# Fitting a nanobody to ferrous iron transport protein A

How do you bind a surface that is greasy in one place and charged right next door? Our site on ferrous iron transport protein A, from Gammaproteobacteria, mixes leucines and isoleucine with arginines, glutamine and aspartate. Covering hydrocarbon is usually favorable, but covering a polar group means replacing the water around it.

Here is the target: MSQSMLSATMSTARQSATCRYPLCDCTPGQACRLVSIDGNRALINRLMGLGVRIGAEIRVVQQRGQDVVITSTGNRIALGGVIARHLQVESLT

And here is our starting nanobody: EVQLVESGGGLVQPGGSLRLSCTTSTSISSLFITGWYRQAPGKQRELVASIFSGGSTYYADSMKGRFTISRDNARNTVFLEMNNLTTEDTAVYYCNALLRTPDGFFDPYWGQGTQVTVSS

Predicted starting complex, target first:
């Protein structure tokens, strides 16, 4: 969809700030990029230890409710919804 | 804390079939994911198939159509039915389970593995 209308052909999201959404809102098969992690350093460090870092390409493989299973760099990672909602992503097109 | 016991491995000819079983010490439906991984000599462990607590399944692309994961909740058992086996399926097969922790992450548990050998 063209970004000038921001538009109905994709969500009415605006530039980078309005194109971001929580990982728990992705659907299976959707490819995303991790753009920020809303949390303290302990959360960020634990996610990095799992291979989940800002800039990474993430694909949602499965979800149940807000819990997700993702792939990142070939690794499978499960995240509960209380964690996944702190990961802000943008869709890859 | 969660104990997993695999069985059903063995030697089978190419084109043959084999059914693996994994019995868990806790309810299958209370585990977030249960499933099967395999590791061939000199290779990294890879996902084969998994089943969520709610019953939905996932298969690695290379396994689709040949392998079936299922479960019997009453017996706390997860099965992997493997059909049309080739020598490339020779590996140790591990049962795996994920149990949710209070902080929103998951603890993995592994069985000891069962050898599957496909050879003529």
């Amino acid at each position: 969809m063209s970004q000038s209308m921001l538009s109905a052909t994709m969500s009415t999201a605006r530039q980078s700030a309005t194109c971001r959404y929580p990982l728990c809102d992705c659907t299976p098969g959707q490819a995303c990029r991790l753009v920020s992690i809303d949390g303290n350093r302990a959360l960020i460090n634990r996610l990095m230890g799992l291979g989940v870092r800002i800039g990474a390409e993430i694909r949602v493989v499965q979800q149940r409710g807000q819990d997700v299973v993702i792939t990142s760099t070939g690794n499978r990672i499960a995240l509960g919804g209380v964690i996944a909602r702190h990961l802000q992503v943008e869709s890859l097109t | 804390e969660v104990q997993l016991v695999e069985s059903g491995g063995g030697l089978v000819q190419p084109g043959g079939s084999l059914r693996l079983s994994c019995t868990t010490s806790t309810s299958i439906s209370s585990l977030f994911i249960t499933g099967w991984y395999r590791q061939a000599p000199g290779k990294q462990r890879e996902l084969v198939a998994s089943i969520f607590s709610g019953g939905s399944t996932y298969y690695a692309d290379s396994m689709k159509g040949r392998f079936t994961i299922s479960r019997d909740n009453a017996r706390n058992t997860v099965f992997l039915e493997m059909n049309n086996l080739t020598t490339e399926d020779t590996a140790v097969y591990y049962c795996n389970a994920l149990l949710r922790t209070p902080d929103g992450f998951f603890d993995p548990y592994w069985g000891q593995g069962t050898q599957v050998t496909v050879s003529s």

All structures and outcomes here are computed, so each verdict reflects a predicted interface and no affinity is measured. Numbering is sequential along each chain, with no antibody scheme.

At the start, the binder's CDR3 loop reaches the target's helices, while CDR1, CDR2 and the framework meet its strands. Each step mutates the best design so far, which we call the reference.

## The CDR3 tip and its neighboring loops

We begin with S53->T in CDR2, plus D103->N and F105->V in CDR3. S53 hydrogen-bonds to target R64, D103 forms a salt bridge with target R46, and F105 nestles among target L43, R46, L47, L50, L79 and I83. Predicted affinity is lower, and no reliable pose emerges. Losing a charge and a large ring could both matter, but we cannot separate the three mutations.

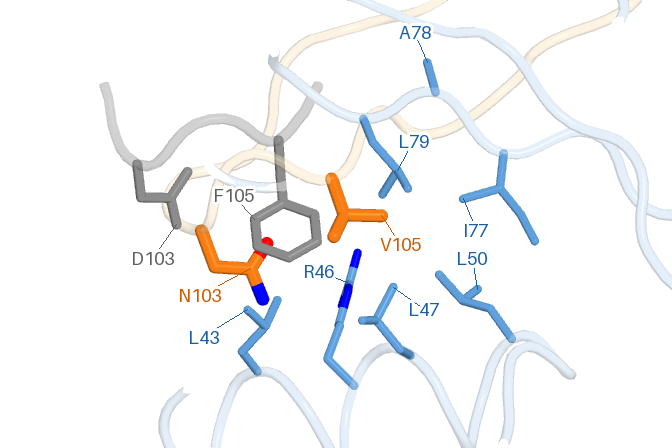
F105->V and D103->N near target L43, R46, L47 and L50, with old side chains gray, new ones orange and target residues blue. Only one of the repeated predictions is pictured each time, with dashes for its possible hydrogen bonds; only those that persist from model to model count as bonds in the text.

Next comes F52->R in CDR2, where the ring lies against target Q62, R64 and V69. This is a poorer predicted binder, with an uncertain placement. A positive charge beside the target's R64 is plausibly unwelcome.

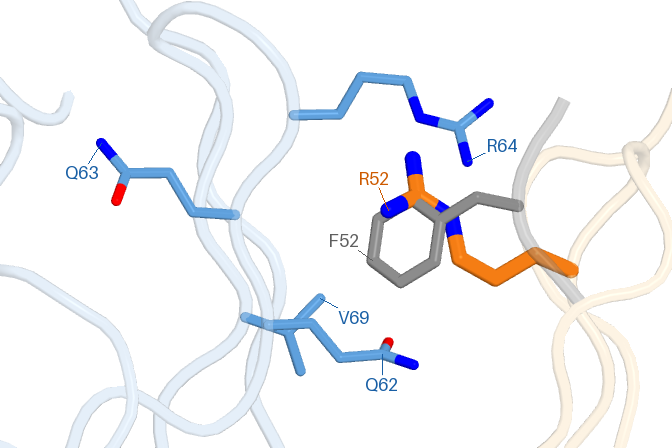
F52->R beside target Q62, Q63, R64 and V69.

Now take T101->L, at a CDR3 position with no lasting target contact. The mutation is expected to enhance affinity, and it joins the reference. Leucine finds no steady partner either, so the contacts do not explain the gain.

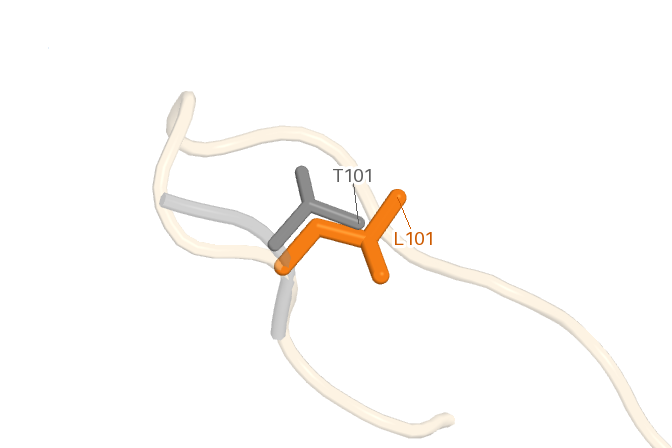
T101->L, with no target residue near enough to draw.

We then combine S50->G and Y58->N in CDR2 with F105->A. S50 has no regular partner, Y58 rests on target V61 and Q62, and F105 covers the hydrophobic patch by the helices. Predicted affinity is much lower, with no dependable pose. Stripping away two aromatic rings probably costs packing, though no single mutation can be blamed.

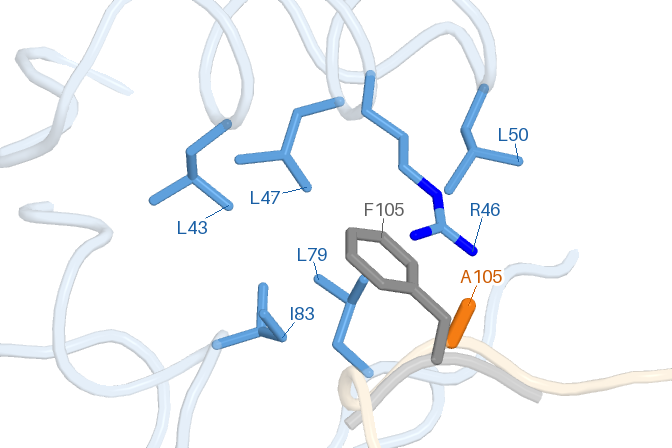
F105->A, laid onto the reference pose, among target L43, L47, L50, L79 and I83.

This step spans all three loops: F32->N, G54->K and R100->T. F32 contacts target R64, D67, V69 and A78, G54 grazes target R64, and R100 pairs with target D67. The set is predicted to be very harmful, and the arrangement is unresolved. Lost packing, a lost salt bridge and a lysine near an arginine are all candidate causes.

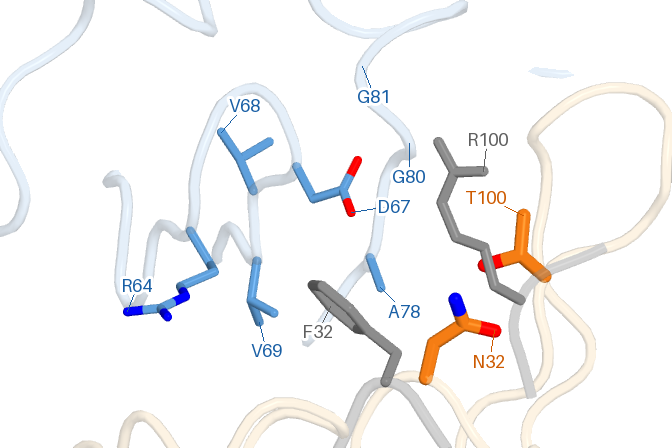
F32->N and R100->T near target R64, D67, V69 and A78.

We return to F52->R, now with L101 in the binder, again replacing the ring against target Q62, R64 and V69. It is expected to reduce affinity sharply. There is no trustworthy pose to inspect, but charge repulsion remains a reasonable guess.

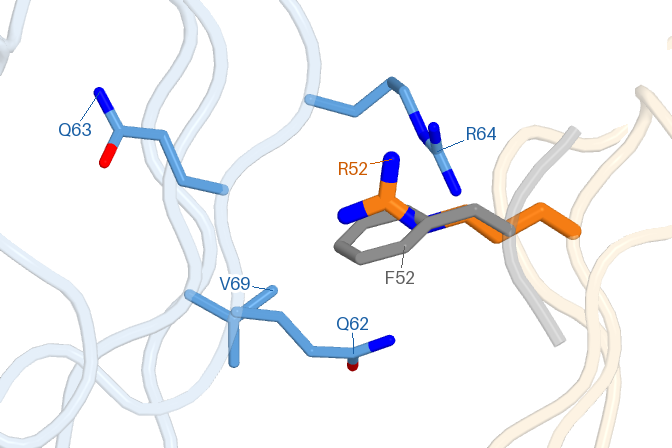
F52->R with target Q62, Q63, R64 and V69.

Consider S50->M, D103->S and F105->H together. S50 lacks a steady contact, D103 pairs with target R46, and F105 sits in the leucine-rich patch. We get a far poorer predicted binder with no clear pose. Histidine keeps a ring but is smaller and more polar, which may suit the patch badly, although either other mutation could contribute.

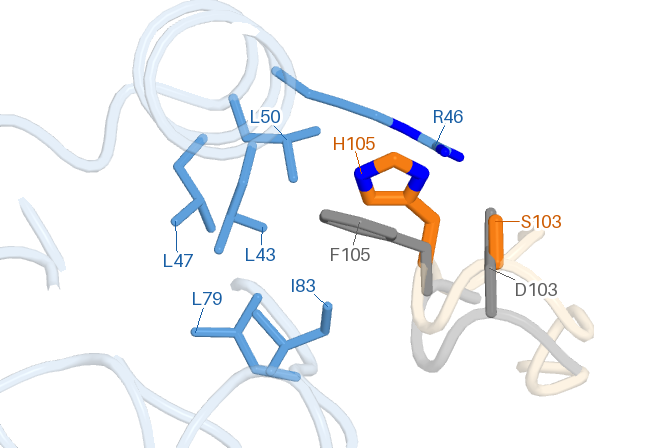
F105->H and D103->S, overlaid on the reference pose, near target L43, R46, L47 and L50.

What about G104->L? This CDR3 glycine makes a backbone-to-backbone hydrogen bond with target G80. Predicted affinity falls steeply, and the variant cannot be placed reliably. Where backbones approach so closely, a side chain may not fit, or the loop may need glycine's flexibility.

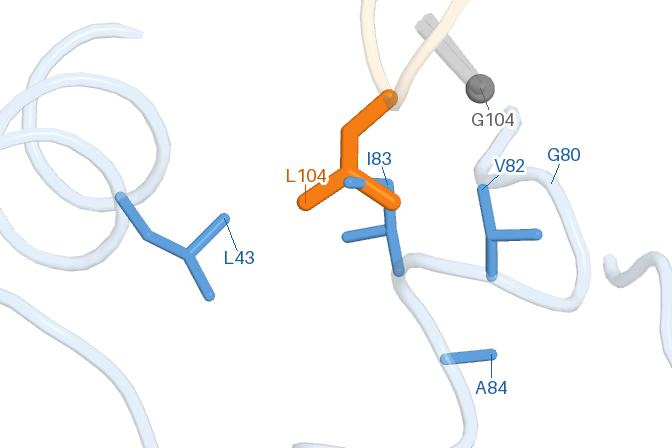
G104->L, laid onto the reference pose, near target L43, G80, V82 and I83.

Next door, D103->V replaces the aspartate that pairs with target R46. This is predicted to be strongly harmful, and the pose is uncertain. With position 103 now changed alone, we have reason to think its salt bridge matters, though branched valine might also distort the loop.

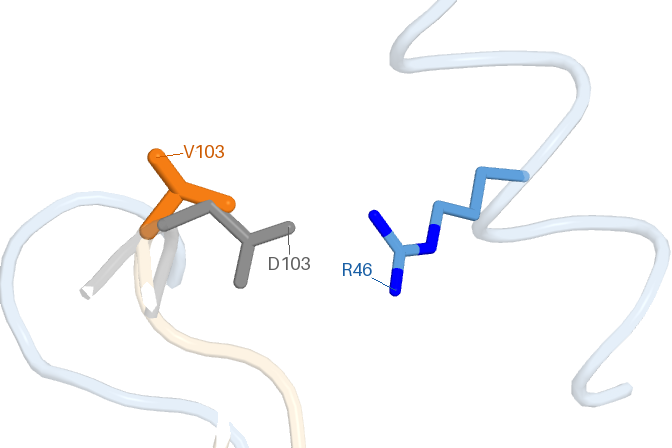
D103->V beside target R46.

## The face against the target's strands

Back in CDR2, F52->N replaces the ring on target Q62, R64 and V69. Predicted affinity is higher, and this becomes the reference. N52 hydrogen-bonds to the backbone of target Q63. Binder S50 also gains a hydrogen bond to target Q62, and binder F32 reaches target V68. A compact, neutral residue seems to suit this strand better than phenylalanine or arginine does.

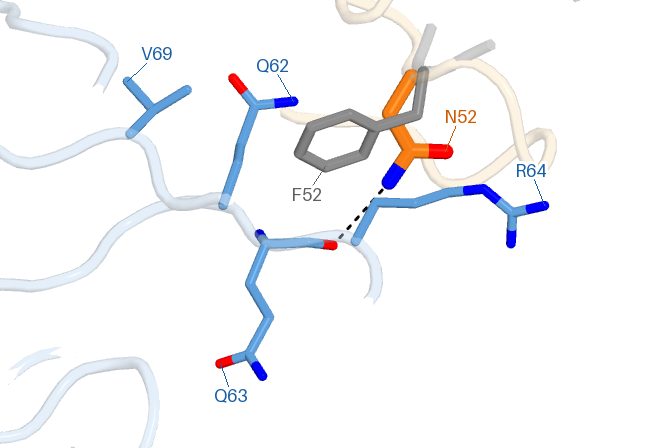
F52->N beside target Q62, Q63, R64 and V69.

Now we take T34->M in CDR1, N52->P in CDR2 and L98->D in CDR3. T34 has no consistent contact, N52 has its bond to target Q63, and L98 only brushes target A78. The result is a better predicted binder, so all three carry forward.

D98 forms salt bridges with target R64 and R76, while M34 and P52 have no steady partners. The pose shifts: binder I33 meets target R64, and framework residues Y37 and L47 meet target R76 and V61, respectively. Binder F32 leaves target D67, V68 and V69. The new charge pairing is a tempting explanation, but this step does not isolate it. Notice that the bond to target Q63 is dispensable in this combination.

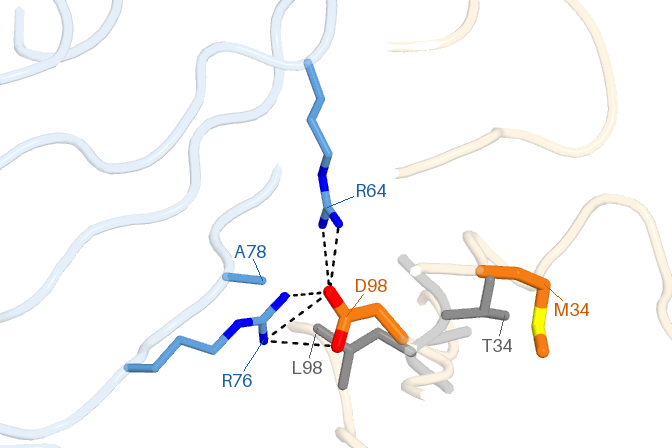
L98->D and T34->M near target R64, R76 and A78.

In CDR1, I33->V shortens the side chain that now leans on target R64. It is expected to reduce affinity greatly, and no convincing pose remains. The extra carbon of isoleucine may be needed to reach the arginine's hydrocarbon stem.

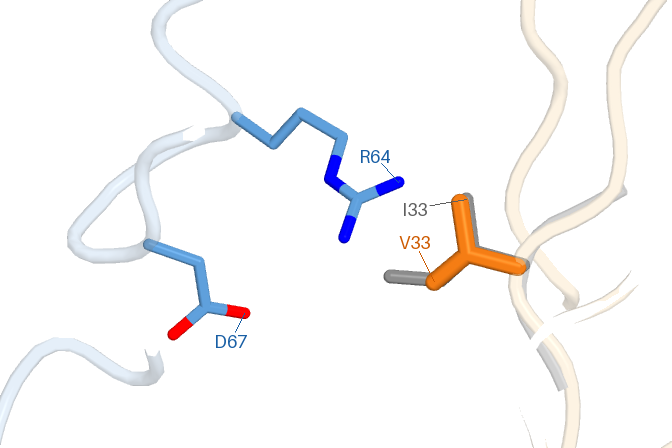
I33->V, overlaid on the reference pose, near target R64 and D67.

## The base of CDR3

At the foot of the loop, N96->Y changes a residue in light contact with target R76. Predicted affinity is far lower, with the placement unresolved. Perhaps there is too little room for tyrosine, or perhaps asparagine itself contributes something.

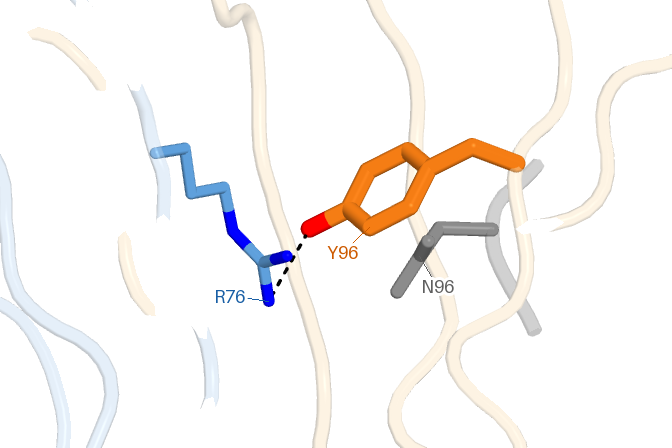
N96->Y beside target R76.

N96->S puts a smaller polar group at that same glancing contact with target R76. This is a much poorer predicted binder, again without a reliable pose. Crowding alone cannot explain both results, so the amide may have a structural role.

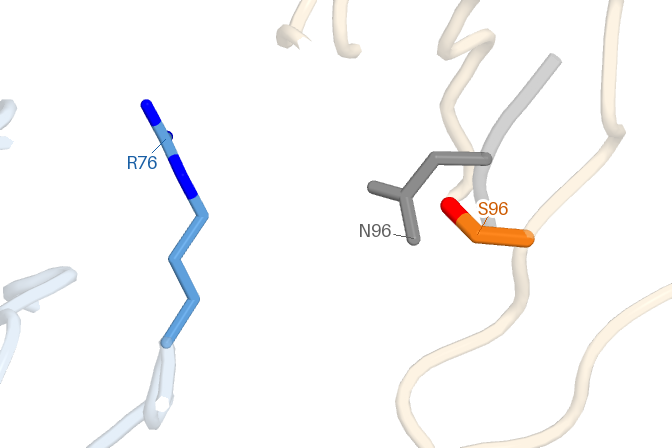
N96->S beside target R76.

Across the loop, P108->Q replaces a proline that also just skims target R76. The mutation is predicted to be harmful. Q108 does hydrogen-bond to that arginine's backbone, but the pose moves. Binder F32 returns to target R64, D67 and V69, while binder I33 loses target R64, binder Y37 loses its hydrogen bond to target R76, and binder L47 loses target V61. The new contacts apparently do not repay those given up.

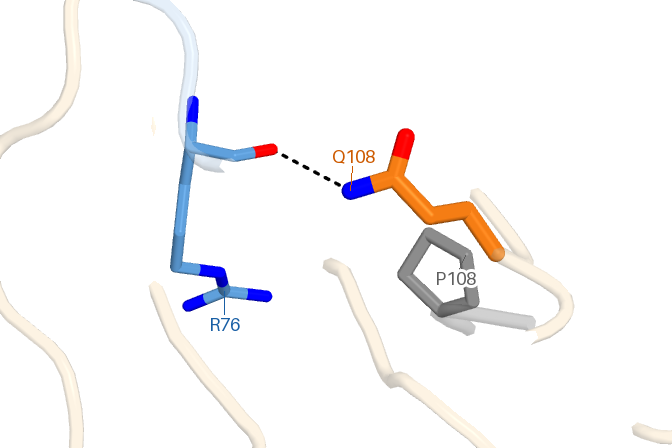
P108->Q beside target R76.

With N96->F, a nonpolar ring replaces the amide at the edge of target R76. Predicted affinity drops a long way, and no pose is dependable. Larger and smaller replacements all fare badly, suggesting that asparagine's particular shape and polarity support the loop. Its faint target contact does not explain such sensitivity.

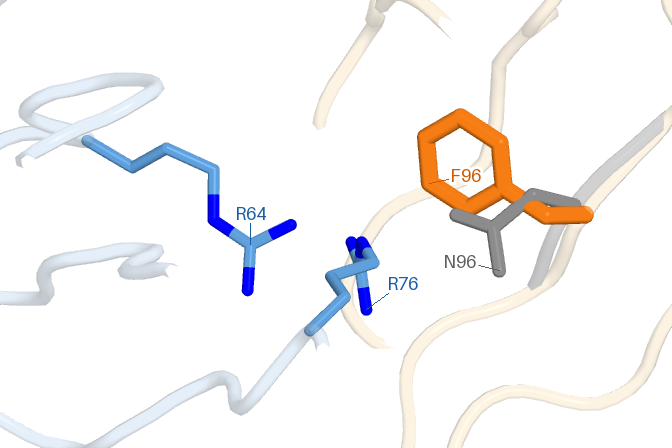
N96->F, laid onto the reference pose, near target R64 and R76.

Now D98->A removes the carboxylate that bridges target R64 and R76. It is expected to reduce affinity substantially. A98 has no lasting contact, and the binder shifts: F32 settles on target R64, D67 and V69, I33 leaves target R64, and framework L47 leaves target V61 and Q62. This single mutation supports the idea that the aspartate anchors the reference pose.

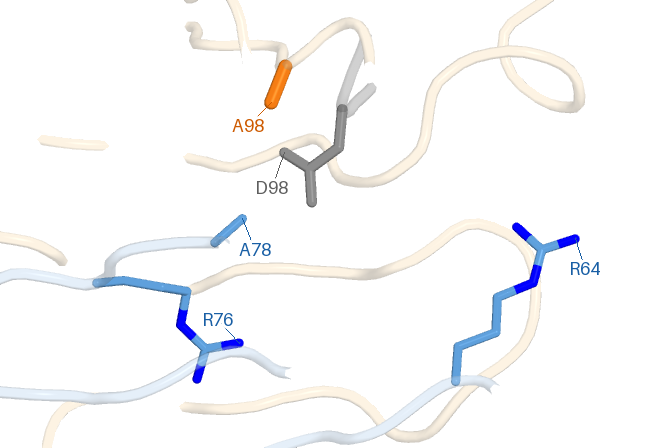
D98->A near target R64, R76 and A78.

## The interface as a whole

Our best design carries T34->M, F52->P (by way of asparagine), L98->D and T101->L. It is a far better predicted binder than the start, although confidence in its modelled interface is only moderate.

Here is its sequence: EVQLVESGGGLVQPGGSLRLSCTTSTSISSLFIMGWYRQAPGKQRELVASIPSGGSTYYADSMKGRFTISRDNARNTVFLEMNNLTTEDTAVYYCNADLRLPDGFFDPYWGQGTQVTVSS

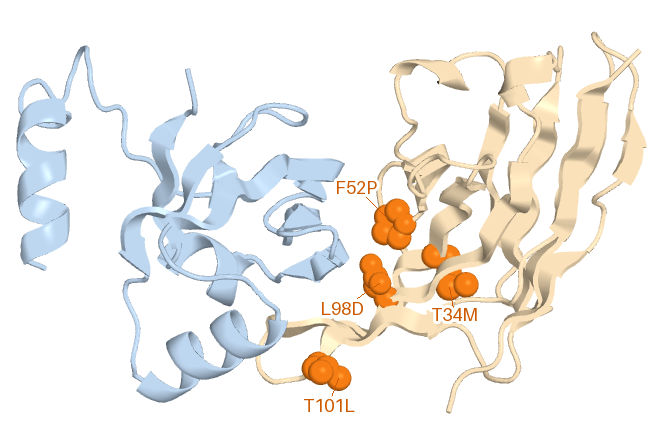
The whole final complex, with the target pale blue, the binder pale orange and side chains that differ from the start as orange spheres.

So what does this target want? At the CDR3 tip, the predictions favor an acid at 103 for target R46 and glycine at 104 against target G80. They also favor designs keeping phenylalanine at 105 in the hydrophobic patch, though that position is never changed alone.

Along the strands, they favor complementary charges: aspartate at 98 for target R64 and R76 and, on less direct evidence, arginine at 100 for target D67. Packing surrounds these pairs, with binder I33 on target R64, binder Y37 and W110 on target R76, binder L47 and Y58 on target Q62, and binder F106 on target D67, A78 and L79.

The predictions favor a compact, neutral residue at binder position 52 and argue against arginine there. They also warn against shortening the binder's I33, replacing its N96, adding bulk at 104, putting glutamine at 108, or removing the acids at 98 and 103 that face the target's arginines.